# Antibody mutations at the surface of an Lrp/AsnC regulator

The target is an Lrp/AsnC family transcriptional regulator from a Candidatus Woesearchaeota archaeon: MNQKKDKKLDKKDLTLLRMLDANARLHISTIAQQLGLTENAVRYRIERLKIRGYFRGYSLRLSATHFGKNIQVVFSVNVRPDSLASSLKKLAHYHEFTKVYRCSGEYSIVCIGFFNDNEHLEEFLNKKMLVEIPVTDWAEHIVLKRYKNDEFNIKMI

The starting antibody Fv, numbered sequentially along each chain (H: heavy, L: light; target residues unprefixed), is: VH: QVQLQQSGAEVKKPGESLKISCEASGYNFPLYHTGWVRQMPGKGLEWMGIILNGNGVTRYSPPFQGQVTITADRSITTAYLEWSSLKASDTAMYYCARSDIRSGSGFFDPWGQGTLVTVSS VL: DIQMTQSPDSLAVSLGERATINCESSQTLLRSFFNKDGLAWYQQKPGQPPKLLISWASDRASGVPDRFSGSGSGTSFTLTISSLQAEDVAVYYCQQGRKYPLTFGQGTRLEIK

Predicted starting complex, target first:
């Protein structure tokens, strides 16, 4: 829900976000010219959007395969029922995982991770996850090809 | 090849303890379940319980909960089934079997050759 | 708990003829995550351990002759032997893998007529 200000994004805020989504390195002057605003007004809008939590900043998009992370796996995991919360916290600290979710359905936990190869994956399971987490079962889906790999973005409105 | 080798037949008296073994070879033991199945003389198959070999977490069928203990020693790729106090009604063939956890299946392949346990007064 | 009921308890079939064994579960065996039914069929010949024949209701295990086939979905499943061979004399079990506790059917004894 909205924070305590109760104001929603206006048309210029949305255009600003679209411009930054396309190129986060745009100069403030270019954005200001496009929006018909002063540079200070653009800086104010960006800071307001950050404070309200609409976007969290900037980061590099890295190529996993270029860094030798050749296997992406989607795990569905169950643990002993009395250990669900503690297991989620531990799983969230593994650097191998980029996503850890508590889910409804047949499996209570879904994780997405990157590994160098099958040997790295099996070593992670054998020496890390199975040692520290009371897993009862899991299912794994090795990603063969990524057709879409977006985070939440402005195109989703 | 993928194999499960069980310990030999046992003849015991009521009240005695017993631990039978299931030695696995040919696969990455910690990443699989090992299940135990009882077959009483002339009867069908009964699932007793299962262990995830890598972390020792177990599930038991209700009739066997508290009646037997399933363990695994990953250093020697061996699973165990143990009774603290045998009863005559424990006379049966006991099978171990591998379950492929990586596919999420609860199906058993392969099976051990079986261990006949005879408990007579 | 999911109860598994086989029918018939026994049957006799002539060599080369078709044998049909049915298995009913008290609850659906559909595993929605996999979009497949959590059902297996096992063969147990006299004096031997069980052997996996069919997994996921219809998937033949490695080395299983193609005369063996599994079908059905939900709560009703069938094992079919299209042309019975002498070596097929055995007890056949279905088993659900959907929920703990895992459970087997009571078994069906198949004999040569």
């Amino acid at each position: 829900m909205n924070q305590k200000k109760d104001k929603k994004l206006d048309k210029k805020d949305l255009t600003l976000l679209r411009m930054l989504d396309a190129n986060a390195r745009l100069h403030i002057s270019t954005i200001a010219q496009q929006l018909g605003l002063t540079e200070n007004a653009v800086r104010y809008r960006i800071e307001r959007l950050k404070i309200r939590g609409y976007f969290r900043g900037y980061s590099l998009r890295l190529s996993a395969t270029h860094f030798g992370k050749n296997i992406q796996v989607v795990f569905s995991v169950n643990v002993r029922p009395d250990s669900l919360a503690s297991s989620l916290k531990k799983l969230a600290h593994y650097h191998e995982f980029t996503k850890v979710y508590r889910c409804s359905g047949e499996y209570s936990i879904v994780c997405i991770g990157f590994f160098n190869d099958n040997e790295h994956l099996e070593e992670f399971l054998n020496k890390k996850m199975l040692v520290e987490i009371p897993v009862t079962d899991w299912a794994e889906h090795i990603v063969l090809k990524r057709y879409k790999n977006d985070e939440f973005n402005i195109k989703m409105i | 090849q993928v194999q499960l080798q069980q310990s030999g037949a046992e003849v015991k008296k009521p009240g005695e303890s017993l631990k039978i073994s299931c030695e696995a070879s040919g696969y990455n033991f910690p990443l699989y379940h090992t299940g135990w199945v009882r077959q009483m003389p002339g009867k069908g198959l009964e699932w007793m319980g299962i262990i995830l070999n890598g972390n020792g977490v177990t599930r038991y069928s209700p009739p066997f909960q508290g009646q037997v203990t399933i363990t695994a020693d990953r250093s020697i790729t061996t699973a165990y089934l143990e009774w603290s106090s045998l009863k005559a009604s424990d006379t049966a063939m006991y099978y171990c079997a591998r379950s492929d956890i990586r596919s999420g299946s609860g199906f058993f392949d392969p099976w051990g050759q079986g261990t006949l346990v005879t408990v007579s007064s | 708990d999911i109860q598994m009921t086989q029918s018939p308890d026994s049957l006799a079939v002539s060599l080369g003829e078709r044998a049909t064994i049915n298995c009913e579960s008290s609850q659906t065996l559909l595993r929605s995550f996999f979009n497949k039914d959590g059902l297996a069929w096992y063969q147990q010949k006299p004096g031997q351990p069980p052997k996996l024949l069919i997994s996921w209701a219809s998937d033949r295990a490695s080395g299983v002759p193609d005369r063996f086939s599994g079908s059905g979905s939900g709560t009703s499943f069938t094992l079919t032997i299209s042309s019975l061979q002498a070596e097929d004399v055995a007890v056949y079990y279905c088993q659900q893998g959907r929920k703990y506790p895992l459970t087997f059917g009571q078994g069906t004894r198949l004999e040569i007529k």

All structures and binding effects here are computed predictions, not experimental observations.

## CDR-H2, CDR-L1 and CDR-H3

Problem: With the starting design as the template, what do H:N55→T in CDR-H2 and L:F33→G in CDR-L1 do?

Solution: The mutant scores far below the template and has no reliable pose. In the template, H:N55 hydrogen-bonds to the V135 backbone, while L:F33 rests against S76, Y107 and H141. Threonine may fall short of that backbone, and glycine leaves no side chain for packing.

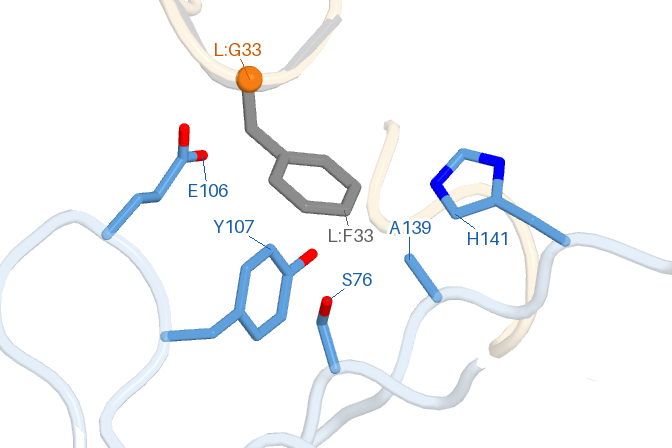
L:F33→G overlaid on the template pose near S76, Y107 and H141, with the old side chain gray, the new orange and target residues blue. The close-ups each come from a single predicted structure, whose polar contacts are dashed; the text counts only contacts that most of the models share.

Problem: How does H:N55→F fare alongside L:F34→K in CDR-L1?

Solution: This pair also scores far below the template, with its placement uncertain. Phenylalanine's ring cannot supply the hydrogen bond to V135, and lysine puts a charge where L:F34 meets nonpolar A139. Either could be responsible.

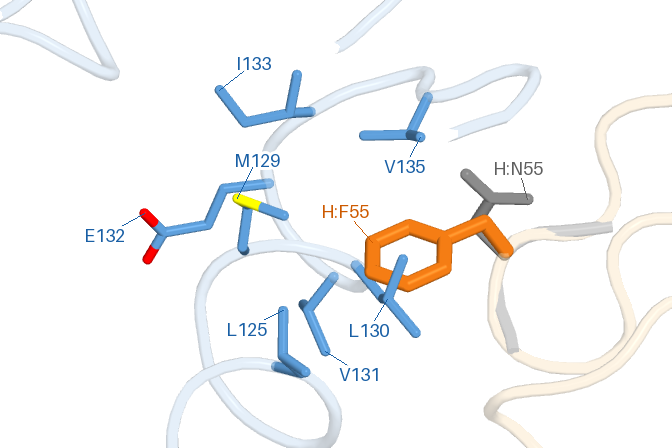
H:N55→F overlaid on the template pose near L130, I133 and V135.

Problem: What follows from H:R102→K in CDR-H3 with L:F33→T?

Solution: The mutant scores above the template and replaces it. H:K102 keeps arginine's salt bridge to E140 but gives up E122, W138 and a backbone bond to E140; H:N28 also loses its bond to E122. L:T33 stays against Y107 and trades S76 and H141 for side-chain and backbone hydrogen bonds to E106. Those bonds plausibly outweigh the losses, though neither mutation is tested alone.

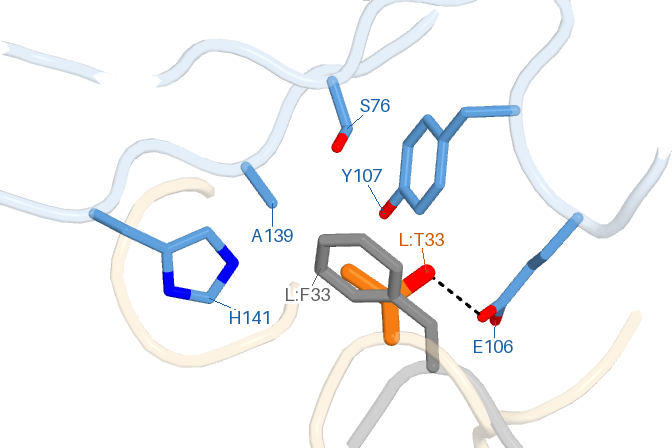
L:F33→T with S76, E106, Y107 and H141.

## CDR-H1 and its fellow loops

Problem: What happens with H:L31→F in CDR-H1 and L:R31→I in CDR-L1?

Solution: The result scores far below the template, and no dependable pose emerges. H:L31 lies against helix residues E122, L125 and N126, where a ring may be too bulky. Isoleucine can reproduce neither L:R31's salt bridge to E106 nor its hydrogen bond to Y107.

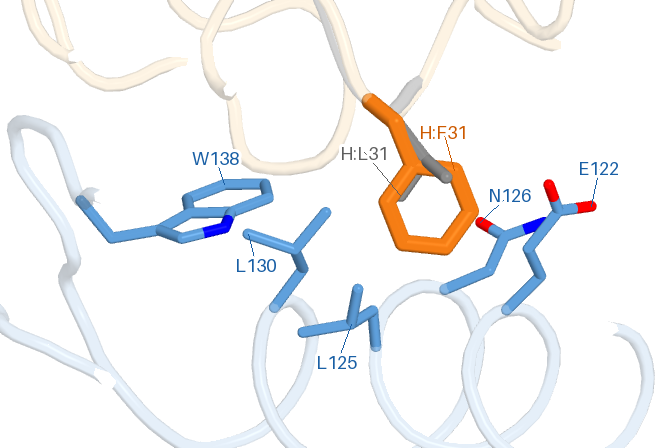
H:L31→F overlaid on the template pose near E122, L125 and N126.

Problem: How do H:N28→D in CDR-H1 and H:K102→H compare with the template?

Solution: Together they score far below it, without a convincing pose. H:N28 only grazes E122 and N126, but aspartate would bring a negative charge near that glutamate. Histidine, shorter than lysine and mostly neutral, is unlikely to preserve the E140 salt bridge.

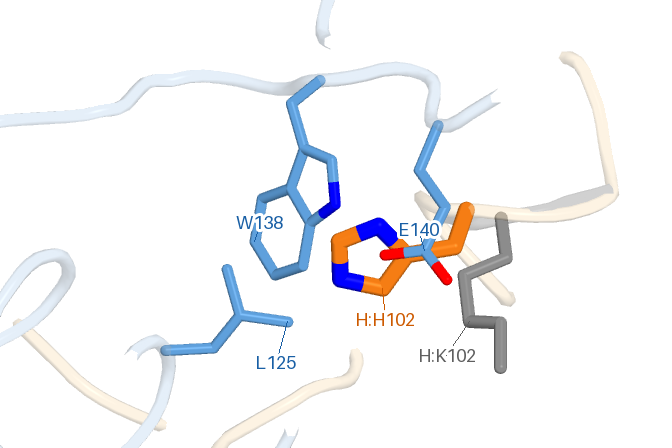
H:K102→H overlaid on the template pose near W138 and E140.

Problem: What is the effect of H:P30→L in CDR-H1 with H:I101→G in CDR-H3?

Solution: The mutant scores far below the template and cannot be placed reliably. H:P30 lies against N126, and H:I101 against D137 and W138. Removing a proline and adding a glycine both free the backbone, so the two loops may hold their shapes less well.

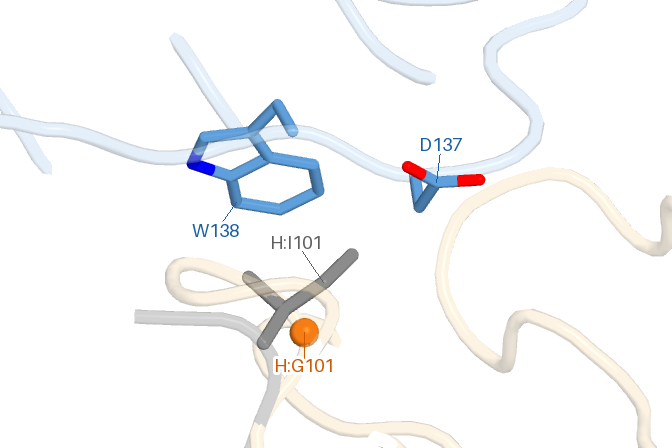
H:I101→G overlaid on the template pose near D137 and W138.

## Around the E106 loop and the P134 region

Problem: Where does H:R59→D in CDR-H2, paired with L:R31→T, leave the design?

Solution: It scores below the template. Position H:59 loses a marginal contact with T136. L:T31 merely brushes E106, forfeiting arginine's salt bridge and its bond to Y107, which is probably the larger cost. L:R98 forms its own salt bridge to E106, but this does not restore the design.

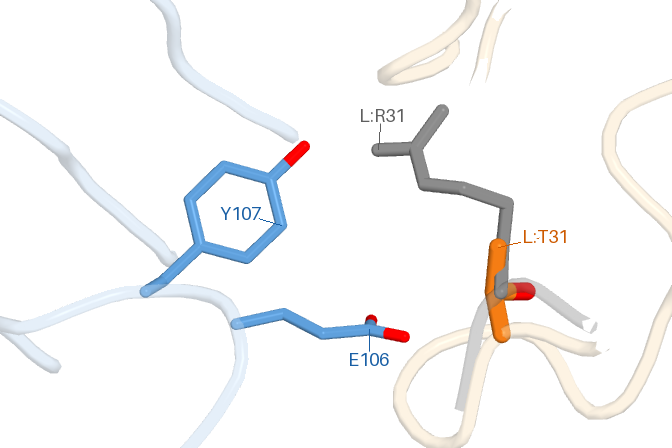
L:R31→T with E106 and Y107.

Problem: What does histidine do at two sites, H:I101→H and L:T33→H?

Solution: This mutant scores far below the template, with no trustworthy pose. A polar ring may fit poorly where isoleucine meets D137 and W138. Histidine may also be unable to match the geometry of L:T33's hydrogen bonds to E106.

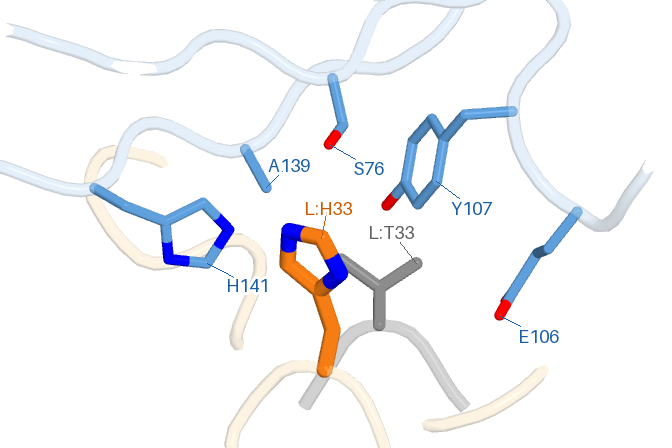
L:T33→H with E106, Y107 and H141.

Problem: How does the design respond to H:N28→K and L:R31→H?

Solution: It scores far below the template, and its pose is unresolved. Lysine might seem suited to nearby E122, but any benefit is hidden in this pairing. Histidine lacks arginine's reach and dependable charge, so it probably weakens the link to E106 and Y107.

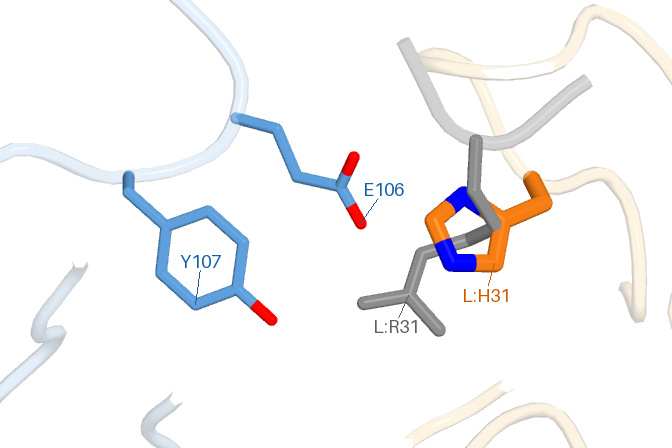
L:R31→H with E106 and Y107.

Problem: What comes of the adjacent CDR-L1 mutations L:S32→E and L:T33→K?

Solution: The pair scores below the template. L:E32, like serine, only skims E106, though it now brings a like charge. L:K33 lies against S76 and Y107, losing threonine's hydrogen bonds to E106 without forming a salt bridge. Simply placing a positive charge nearby appears insufficient.

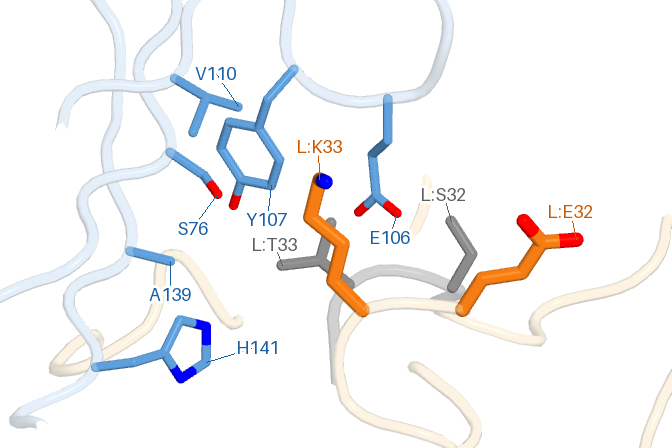
L:T33→K and L:S32→E with S76, E106 and Y107.

Problem: What if L:S32→E is paired instead with H:V57→H in CDR-H2?

Solution: The mutant scores far below the template and finds no well-defined pose. H:V57 fits against P134 and T136, where a larger, polar ring may be awkward. The previous mutant retains a pose with L:E32, which casts suspicion on histidine without isolating it.

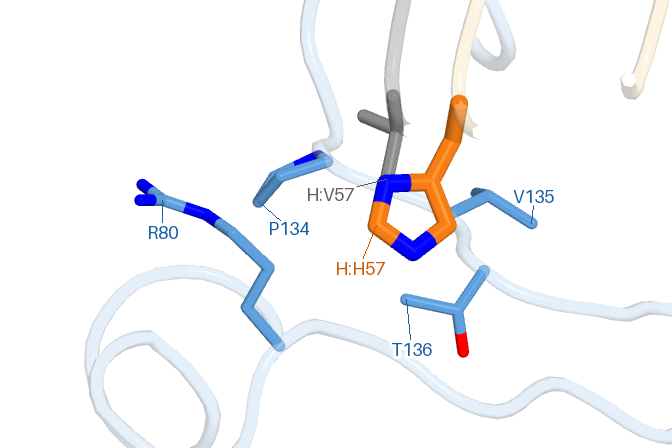
H:V57→H with R80, P134 and T136.

## The heavy chain along the target's strand

Problem: What do H:I101→M and H:G106→K, both in CDR-H3, produce?

Solution: The mutant scores above the template and is carried forward. Methionine preserves isoleucine's packing on D137 and W138. H:K106 lightly touches Y107 and D137, where glycine has no lasting contact. A positive charge near D137 may help, but such faint contacts do not fully explain the gain.

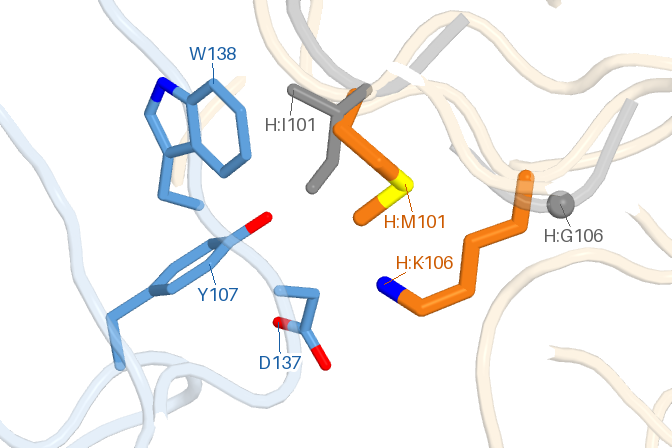
H:I101→M and H:G106→K with Y107, D137 and W138.

Problem: How do H:N28→D and H:N55→Q fare on this template?

Solution: They score far below it, leaving the pose in doubt. H:N28 now hydrogen-bonds to E122 and N126, and aspartate could repel the former. Glutamine keeps H:N55's amide, but its extra carbon may misalign the bond to the V135 backbone.

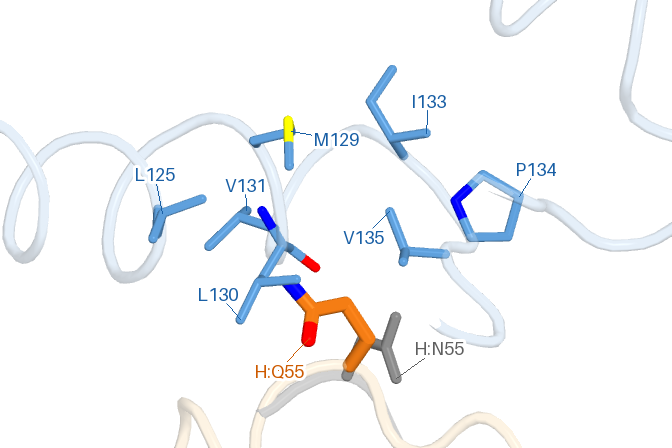
H:N55→Q overlaid on the template pose near L130, I133 and V135.

Problem: What is the effect of H:M101→V with H:G104→S in CDR-H3?

Solution: The mutant scores above the template and takes its place. H:V101 has no steady target contact, so methionine's packing seems dispensable here. H:S104 turns glycine's fleeting contacts into a backbone-to-backbone hydrogen bond with W138 and packing on A139. H:S103 also gains packing and a hydrogen bond with W138. H:K102 exchanges its packing and backbone bond with E140 for a salt bridge, and L:F34 leaves H141. The pattern suggests that the loop resettles along the strand.

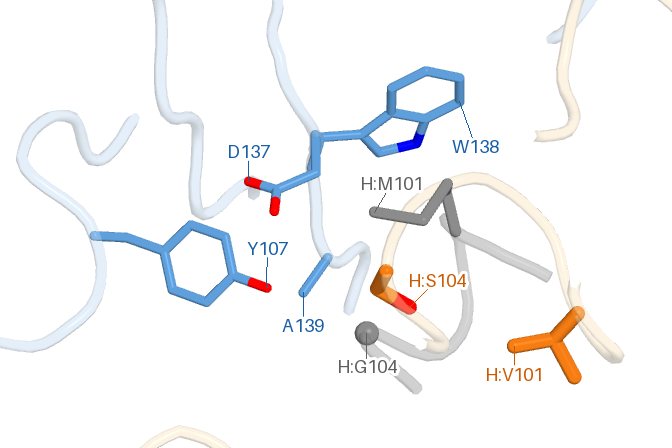
H:G104→S and H:M101→V with D137, W138 and A139.

## What the target wants

The best design carries H:I101→V, H:R102→K, H:G104→S, H:G106→K and L:F33→T. It scores far above the start, with a moderately confident predicted interface: VH: QVQLQQSGAEVKKPGESLKISCEASGYNFPLYHTGWVRQMPGKGLEWMGIILNGNGVTRYSPPFQGQVTITADRSITTAYLEWSSLKASDTAMYYCARSDVKSSSKFFDPWGQGTLVTVSS VL: DIQMTQSPDSLAVSLGERATINCESSQTLLRSTFNKDGLAWYQQKPGQPPKLLISWASDRASGVPDRFSGSGSGTSFTLTISSLQAEDVAVYYCQQGRKYPLTFGQGTRLEIK

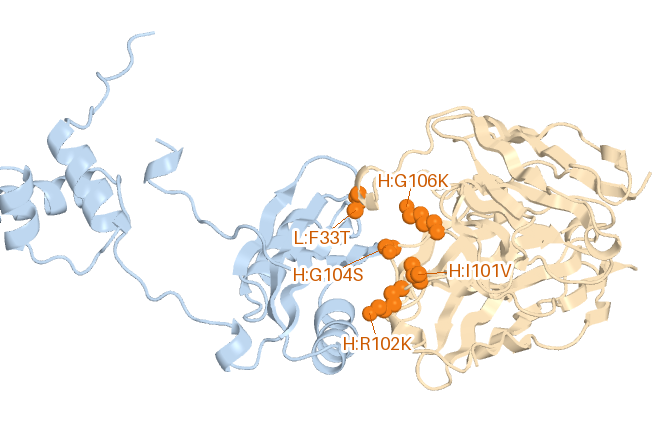
The whole final complex, with the target pale blue, the binder pale orange and side chains that differ from the start as orange spheres.

The predictions favor hydrogen bonds to the target backbone from V135 to W138, supplied by H:N55, H:H33, H:S103 and H:S104. They favor positive side chains that reach the acids: H:K102 for E122 and E140, H:K106 for D137, and L:R31 for E106, supported by small, polar L:S32 and L:T33.

Nonpolar residues supply packing: H:P30 and H:L31 on the helix, H:L52 on V135 and W138, H:V57 on P134, and L:F34 on A139. H:N28 and framework H:R74 add hydrogen bonds to E122 and N126.

The predictions disfavor replacing H:N55 or L:R31, adding acids at H:28 or L:32, and introducing glycine or histidine at H:101 or L:33. Because every mutant changes two positions, these preferences remain inferences about the individual residues.